Q: The target is a DUF2489 domain-containing protein from Gammaproteobacteria: MDRIFTNESELKRYASKAIELAGSLLESDADYLENVLELNSIGNRLVGEVWETEFHVFGVIASDTDHLPTKRVRPLCSATMLEKSDDELREIISSYRTEVSDACRRILSKYQNV

The starting design is an antibody Fv, its heavy (HC) and light (LC) chains each numbered sequentially: VH: QVQLVESGGGLIQPGGSLRLSCAASGFNLRHNSMSWVRQAPGKGLEWVSVISDRGSTDYADSVKGRFTISRDNSKNTLYLQMNSLRAEDTAVYYCARTGLFTTSLLYWGQGTLVTVSS VL: QSALTQPPSASGSPGQSVTISCTGTSSDIGGYNYVSWYQQHPGKAPKLMIYEDSTRFSGVPDRFSGSKSGNTASLTVSGLQAEDEADYYCSSNIDNSYIIVFGGGTKLTVL

This is the structural model for those sequences.
């Protein structure tokens, strides 16, 4: 149940950012994981809990990748470790690409006209 | 790559029990909905069961009370426990990953044959 | 028996178009439920072609298209090629549930 329902300006701000990130994911692989993770965070703000919502897949990917080095940690990792983690990351992203695209289209539909 | 590999099929007599396994790789079962679908020889597809990302289950009426879907997230493996088997349960059994917002079956295993015959 | 009705067979010559129908009821196709289409070659697992009525799955050629009107969904295969010879199944969920119903299947022959 949504507990925060009176701040229209805050809702519009999160919705606008969600639209921007969803559009980026549909058009480009640039910063793909970062955009997915930010949509997970924004989704938790917009709908409270992402599971079984249009943000669900971003939560799945966040959970499946939480053991992989972030951009900040990468300079501390060996080349071998980074190669292995990047291969795993590519596999995870590839396996969810359809669901990510579907989620992005639903976000654009839901928030662009509300 | 997403890969689903079913195993555990074989020949069994009516009234017997069998457990099917579906080993998943390329994704984690933990946050995905999974289904079993079967196909009798020379026949069409029949949905059997689903387990949702949150662990809720449902079954086709033809198997309800006899079959149990489950998963072991630590082994990344889906199961179908089949009890009180009947001749009409003879089929190739497929596991599949379902889509989040639809009942679409996005990725399929290659199937395992269950033959129920006296 | 499946709840969705498909013609048992369909055929066309290379380069032509073929449309396979899938008819259900207001409880499945005619409700606010989504239709999917699967292709199955002999001895192989089915694979998803179309979902959410008209969206092509990743890697599916754009000569495959889906549509839905009322209680009837259609799969159209244009520019027929030999490898399109397969069985095709439609599916829908029932009453916004996780229960899936399939059509009986259509054997597509490329002449």
């Amino acid at each position: 149940m949504d507990r925060i329902f009176t701040n229209e300006s805050e809702l519009k701000r999160y919705a606008s950012k969600a639209i921007e990130l969803a559009g980026s994911l549909l058009e480009s692989d640039a910063d793909y994981l970062e955009n997915v993770l930010e949509l997970n965070s924004i989704g938790n703000r917009l709908v409270g809990e992402v599971w079984e919502t249009e943000f669900h897949v971003f939560g799945v990917i966040a959970s499946d990748t939480d053991h992989l080095p972030t951009k900040r940690v990468r300079p501390l990792c060996s080349a071998t470790m980074l190669e292995k983690s990047d291969d795993e990351l590519r596999e995870i992203i590839s396996s969810y690409r359809t669901e990510v695209s579907d989620a992005c289209r639903r976000i654009l539909s839901k928030y662009q006209n509300v | 790559q997403v890969q689903l590999v079913e195993s555990g099929g074989g020949l069994i007599q009516p009234g017997g029990s069998l457990r099917l396994s579906c080993a998943a790789s390329g994704f984690n079962l933990r946050h995905n909905s999974m289904s079993w679908v079967r196909q009798a020889p020379g026949k069409g597809l029949e949905w059997v069961s689903v387990i949702s990302d949150r662990g809720s289950t449902d079954y086709a009426d033809s198997v309800k009370g006899r079959f149990t879907i489950s998963r072991d997230n630590s082994k990344n493996t889906l199961y179908l426990q089949m009890n009180s088997l009947r001749a009409e349960d003879t089929a190739v059994y497929y596991c599949a990953r379902t889509g989040l917002f639809t009942t679409s079956l996005l990725y399929w295993g290659q199937g395992t044959l269950v033959t129920v015959s006296s | 028996q499946s709840a969705l009705t498909q013609p048992p067979s369909a055929s066309g010559s290379p380069g032509q178009s073929v449309t396979i129908s899938c008819t259900g009821t207001s409880s499945d196709i005619g409700g606010y439920n989504y239709v999917s289409w699967y292709q199955q070659h002999p001895g192989k697992a089915p694979k998803l072609m179309i979902y959410e009525d008209s969206t092509r799955f990743s890697g599916v050629p754009d000569r495959f298209s889906g549509s839905k009107s009322g209680n009837t969904a259609s799969l159209t295969v244009s520019g027929l090629q030999a490898e399109d010879e397969a069985d095709y199944y439609c599916s829908s969920n029932i009453d916004n549930s996780y229960i899936i119903v399939f059509g009986g299947g259509t054997k597509l022959t490329v002449l």

How does it sit on the target?

A: It has no reliably predicted placement. All structures and changes in binding here come from computation, not measurement.

Q: Is binding worse or better with HC N32F and D58Y plus LC D28N and Y32G?

A: Worse than the start, by prediction. This candidate adds two aromatic rings and removes another along with two negative charges, but it still has no settled position, so contacts cannot explain the decline.

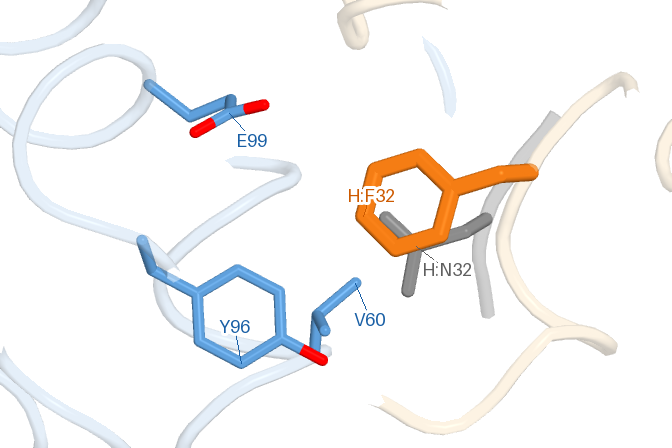
HC N32F, with the old side chain gray, the new one orange, and target Val60, Tyr96 and Glu99 blue. In every panel, a dashed line is a polar contact in that particular model; some don't hold up in repeat predictions, and the text doesn't count them.

Q: How does HC N32H with F101I stack up against the start?

A: Behind it in predicted binding. Placement remains uncertain, leaving no structural explanation, and the start stays the incumbent, the best design so far.

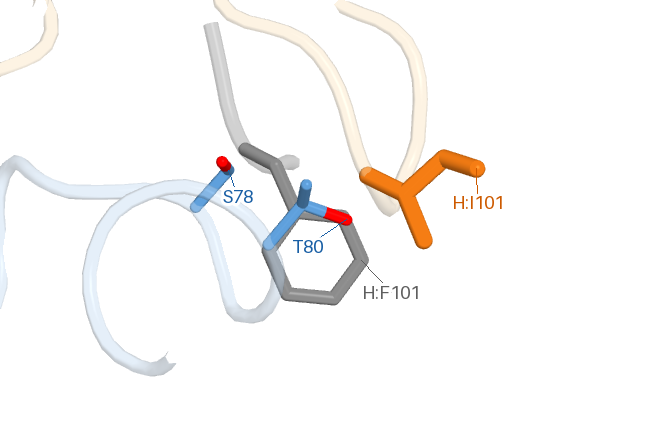
HC F101I with target Ser78 and Thr80, the old binder overlaid on the new pose.

Q: Rank HC N28W plus G99M against the incumbent: which binds more strongly?

A: The candidate is predicted to be far stronger and becomes the incumbent. It takes a definite pose, with HC Trp28 against target Asp64 and HC Met99 across target Thr98, Glu99 and Asp102. Replacing glycine may steady the third HC loop while supplying a side chain to cover that helix, though neither mutation is tested alone.

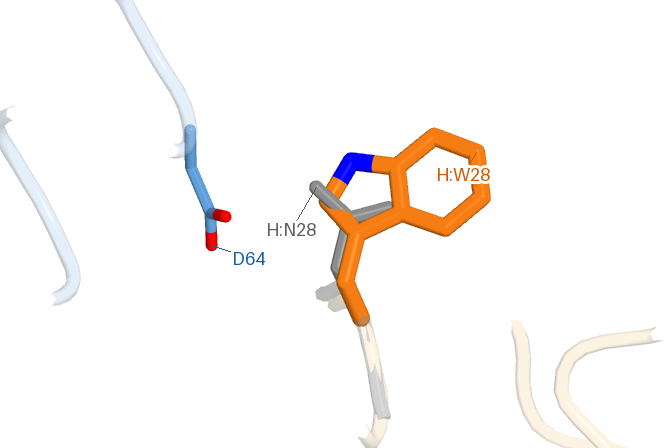
HC N28W with target Asp64.

Q: HC Asn32 hydrogen-bonds to target Tyr96, HC Asp53 and Leu100 touch target Glu52 and His56, and LC Tyr34 hydrogen-bonds to target Arg106. Is binding worse or better with HC N32Y, D53E and L100I plus LC Y34G?

A: Far worse, as modelled, and the pose becomes uncertain. Tyrosine may be too bulky at HC 32, and glutamate keeps a negative charge that could repel target Glu52.

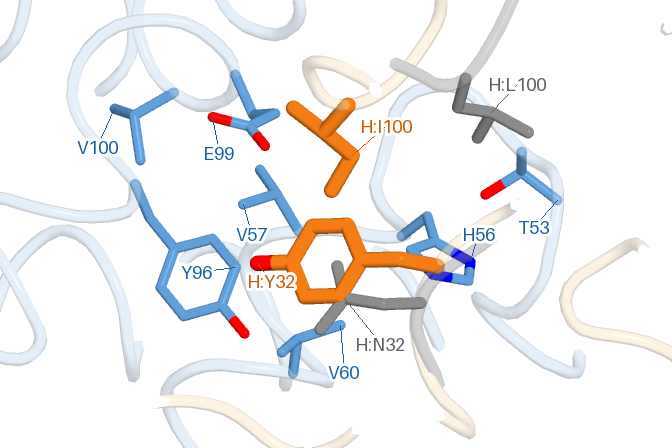
HC N32Y and L100I overlaid on the earlier pose, with target His56, Val57, Tyr96 and Glu99.

Q: HC Trp28 rests on target Asp64, while HC Ser104 and LC Ile100 make no lasting contact. How do HC W28N and S104T with LC I100L compare with the incumbent?

A: Far behind in predicted binding. HC Asn28 and Ser52 gain hydrogen bonds to target Asp64 and Glu52, respectively. However, HC Arg30 loses its salt bridge to target Asp64, HC Leu100 leaves target His56, and LC Tyr34 releases target Arg106. Those indirect losses probably outweigh the gains.

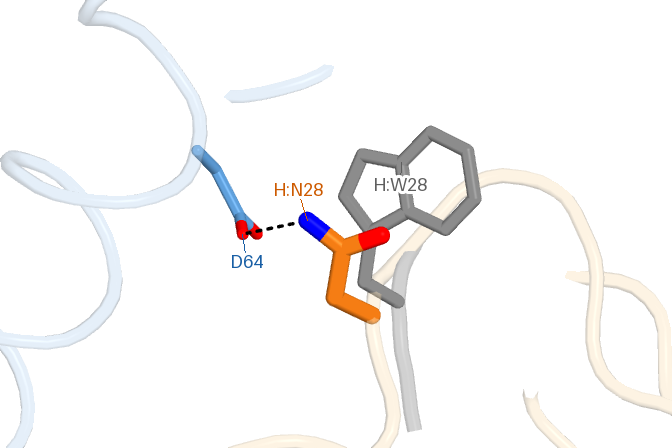
HC W28N with target Asp64.

Q: Take HC F101Y and Y107H with LC Y34R and F57L. HC Phe101 lies against target Thr53, Glu54 and Arg106, and HC Tyr107 grazes target Ser94 and Ser95. LC Tyr34 bonds to target Arg106, and LC Phe57 covers target Thr98. Which design binds more strongly?

A: The incumbent is expected to. HC Tyr101 hydrogen-bonds to the target backbone at Glu54, His56 and Val57, and LC Leu57 still meets target Thr98. But LC Arg34 finds no steady partner, perhaps repelled by target Arg106. Extra hydrogen bonds do not guarantee improvement.

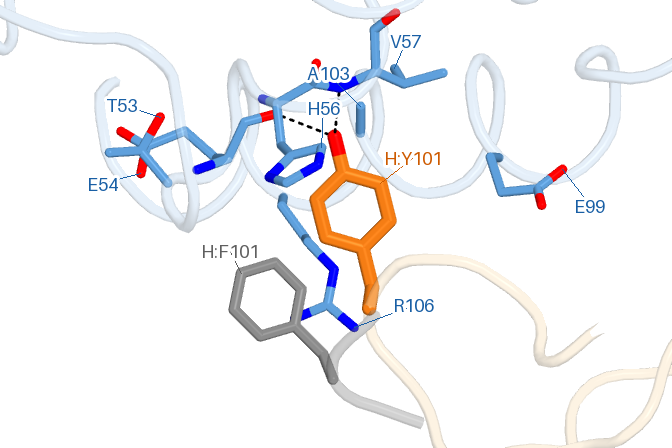
HC F101Y with target Glu54, His56, Val57 and Arg106.

Q: HC Gly26 and Tyr107 skim the target helix around Ser95, HC Leu100 meets target Glu52 and His56, and LC Tyr34 reaches target Arg106. Is binding worse or better with HC G26E, L100S and Y107F plus LC Y34H?

A: Much worse, the prediction says, with no dependable placement. Small, polar serine plausibly gives up leucine's packing, although the other mutations may contribute.

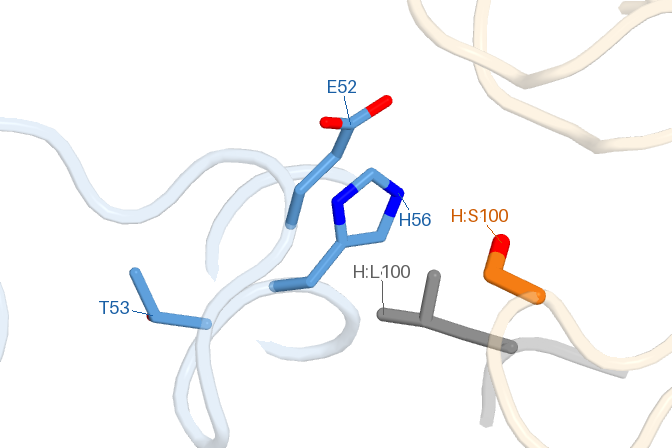
HC L100S overlaid on the earlier pose, with target Glu52, Thr53 and His56.

Q: HC His31 contacts target Trp51 and His56, HC Arg54 forms a salt bridge with target Glu49, and HC Leu106 leans on target Glu99. How do HC H31K, R54M and L106V stack up?

A: Far behind the incumbent in computed binding, and without a clear pose. Methionine cannot form that salt bridge and valine has less reach than leucine, either of which could matter.

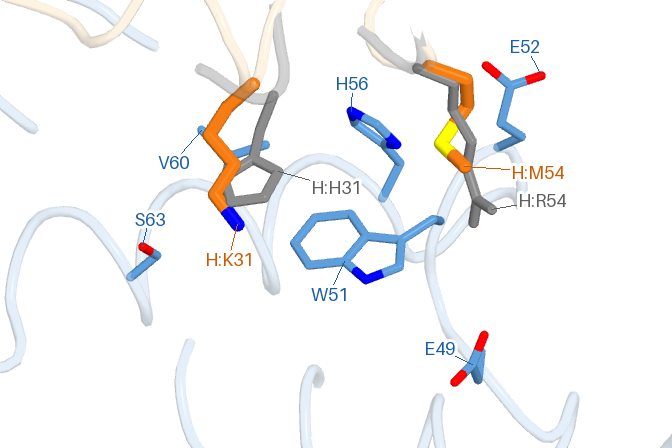
HC H31K and R54M with target Glu49, Trp51, Glu52 and His56.

Q: HC Gly26 brushes target Glu91, HC His31 meets target Trp51, HC Asn32 bonds to target Tyr96, and LC Thr55 grazes target Arg105. How do HC G26L, H31Y and N32T with LC T55N rank?

A: The incumbent is predicted to bind far more strongly. HC Leu26 settles against target Glu91 and HC Tyr31 adds target Val60 and Ser63, but the pose shifts. HC Thr32 loses target Tyr96 and the HC Arg30 salt bridge breaks, suggesting that added packing cannot replace those polar links.

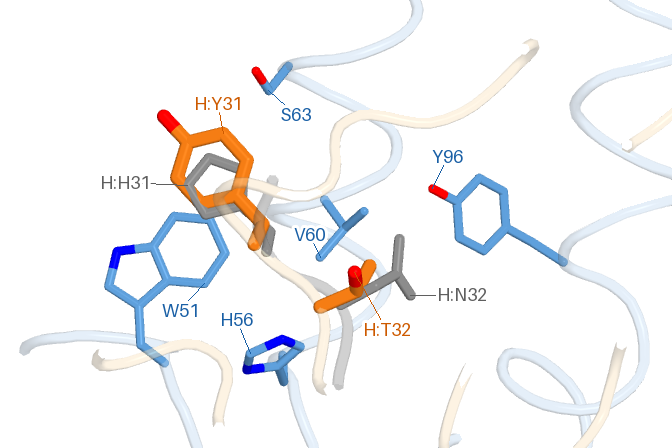
HC H31Y and N32T with target Trp51, His56, Val60, Ser63 and Tyr96.

Q: HC Trp28 touches target Asp64, while HC Phe101 and LC Tyr34 both engage target Arg106. Is binding worse or better with HC W28K and F101Q plus LC Y34V?

A: Far worse, by prediction. HC Lys28 gains a salt bridge to target Asp66, but HC Arg30 loses its own. HC Gln101 makes only glancing contact, LC Val34 nothing steady, and HC Leu100 leaves target Glu52 and His56. Removing the rings probably loosens this patch.

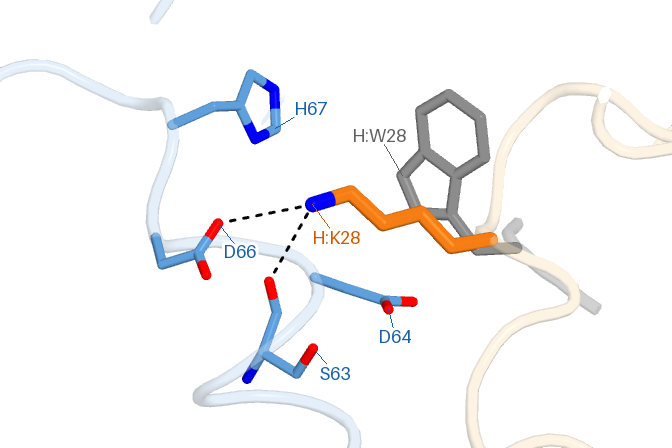
HC W28K with target Ser63, Asp64, Asp66 and His67.

Q: LC Tyr51, in the framework, touches target Thr98 and hydrogen-bonds to target Arg105. HC His31 meets target Trp51, and LC Tyr34 bonds to target Arg106. How does HC H31Y with LC Y34W and Y51N compare?

A: Far behind in modelled binding, with no trustworthy pose. Asparagine may be too short to replace the framework tyrosine, or the larger rings may crowd the interface.

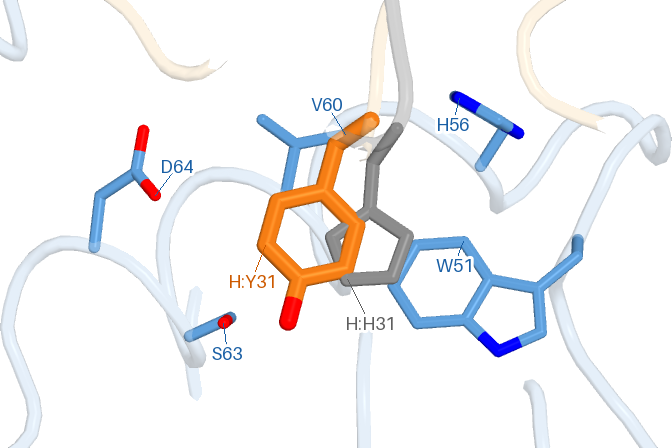
HC H31Y overlaid on the earlier pose, with target Trp51, His56, Val60 and Asp64.

Q: HC Phe101 sits against target Thr53, Glu54 and Arg106, whereas LC Tyr32 has no regular partner. Rank HC F101I plus LC Y32G against the incumbent.

A: The incumbent's predicted binding is far stronger, and the candidate has no settled placement. Branched isoleucine may fit poorly where a flat ring lay against arginine, though glycine could also unsettle the LC loop.

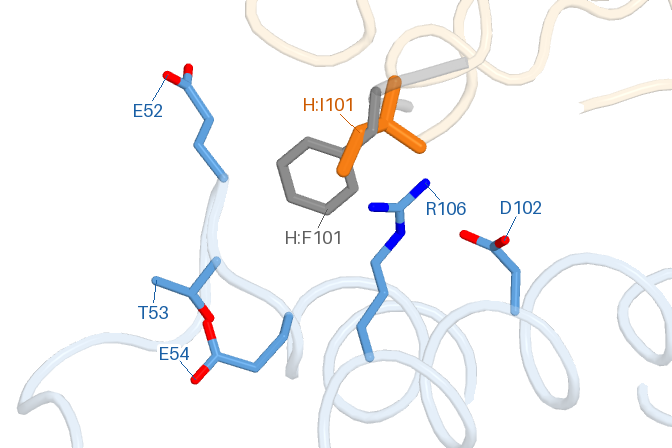
HC F101I with target Glu52, Thr53, Glu54, Asp102 and Arg106.

Q: HC Trp28 rests on target Asp64 and LC Phe57 on target Thr98, while LC Asp28 makes no steady contact. Is binding worse or better with HC W28N plus LC D28N and F57I?

A: Better, as predicted, and all three carry forward. HC Asn28 hydrogen-bonds to target Asp64. LC Ile57 only brushes target Thr98, which HC Leu106 now covers, while some packing on target Glu99 and the LC Tyr34 hydrogen bond disappear. LC Asn28 has no steady partner, but shedding a negative charge may suit this acidic surface. HC W28N also appears in a much poorer candidate, so the accompanying mutations seem to matter.

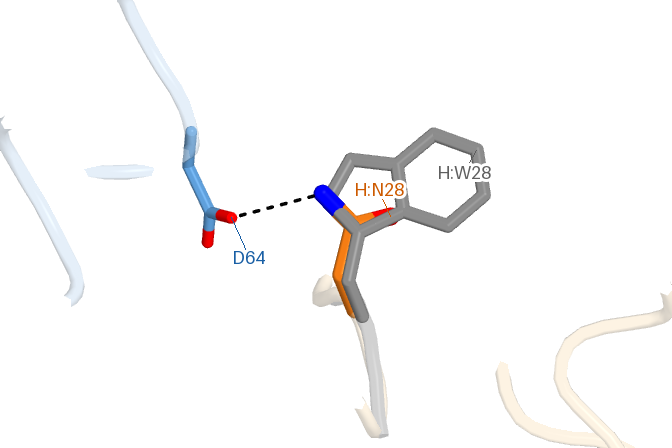
HC W28N with target Asp64.

Q: HC Asn32 bonds to target Tyr96, while HC Asp58, HC Thr98 and LC Asn93 lack stable contacts. How do HC N32H, D58S and T98V with LC N93D stack up against this incumbent?

A: Ahead in predicted binding, making this the new incumbent. HC His32 keeps the bond and packing with target Tyr96, and HC Val98 grazes target Glu99; the other two still lack partners. HC His31 trades target Trp51 and His56 for Val60 and a hydrogen bond to Asp64, and HC Arg97 bonds to target Ser95. The gain may come from these adjustments, but no single mutation can take the credit.

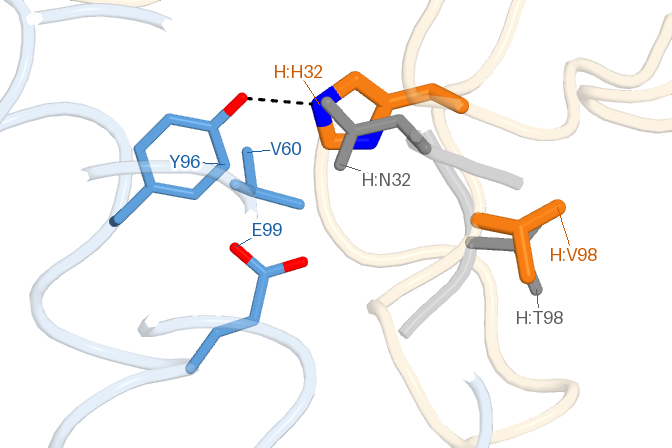
HC N32H and T98V with target Val60, Tyr96 and Glu99.

Q: HC Phe27 skims target Ser95 and Tyr96, HC Asn28 bonds to target Asp64, HC Leu106 covers target Thr98 and Glu99, and LC Tyr51 now bonds to target Asp102. Which binds more strongly, the incumbent or HC F27N, N28Q and L106R with LC Y51F?

A: The incumbent, by a wide predicted margin. The candidate's placement is uncertain. Phenylalanine lacks the hydroxyl that reaches target Asp102, and arginine may not fit leucine's space, but the cause is unresolved.

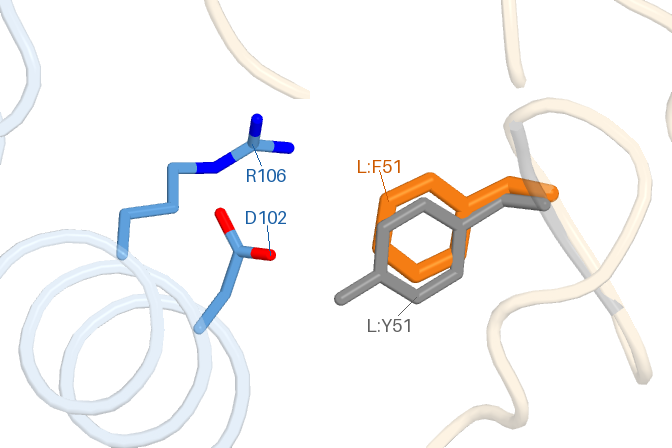
LC Y51F overlaid on the earlier pose, with target Asp102 and Arg106.

Q: Which design comes out best overall?

A: The one carrying HC N32H, D58S, T98V and G99M with LC D28N, F57I and N93D. It has a well-defined modelled interface and is predicted to bind far better than the start: VH: QVQLVESGGGLIQPGGSLRLSCAASGFNLRHHSMSWVRQAPGKGLEWVSVISDRGSTSYADSVKGRFTISRDNSKNTLYLQMNSLRAEDTAVYYCARVMLFTTSLLYWGQGTLVTVSS VL: QSALTQPPSASGSPGQSVTISCTGTSSNIGGYNYVSWYQQHPGKAPKLMIYEDSTRISGVPDRFSGSKSGNTASLTVSGLQAEDEADYYCSSDIDNSYIIVFGGGTKLTVL

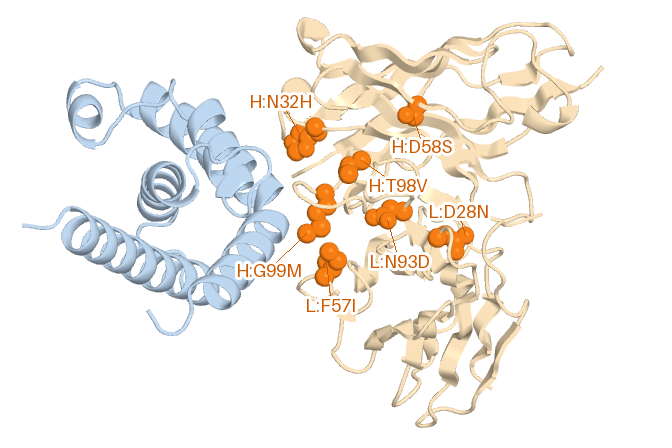
The whole final complex, target pale blue and binder pale orange, with side chains that differ from the start as orange spheres.

Q: What does this target want from a binder?

A: The predictions favor a hydrophobic third HC loop. HC Met99 and Leu106 cover the target helix around Glu99, HC Leu100 lies among target His56, Val57 and Tyr96, and the HC Phe101 ring spans target Glu52 to Glu54 and Arg106. LC Ile57 adds packing on target Thr98.

Around that core, they favor matched polar partners: HC Asn28, Arg30 and His31 for target Asp64, HC His32 for target Tyr96, HC Arg97 for target Ser95 and Glu99, LC Tyr51 for target Asp102, and LC Glu52 for target Arg106.

They disfavor candidates that replace HC Leu100, HC Phe101 or LC Tyr51, or break the HC Arg30 salt bridge, even when new contacts appear elsewhere. Since the mutations come in groups, each single-position preference remains an inference.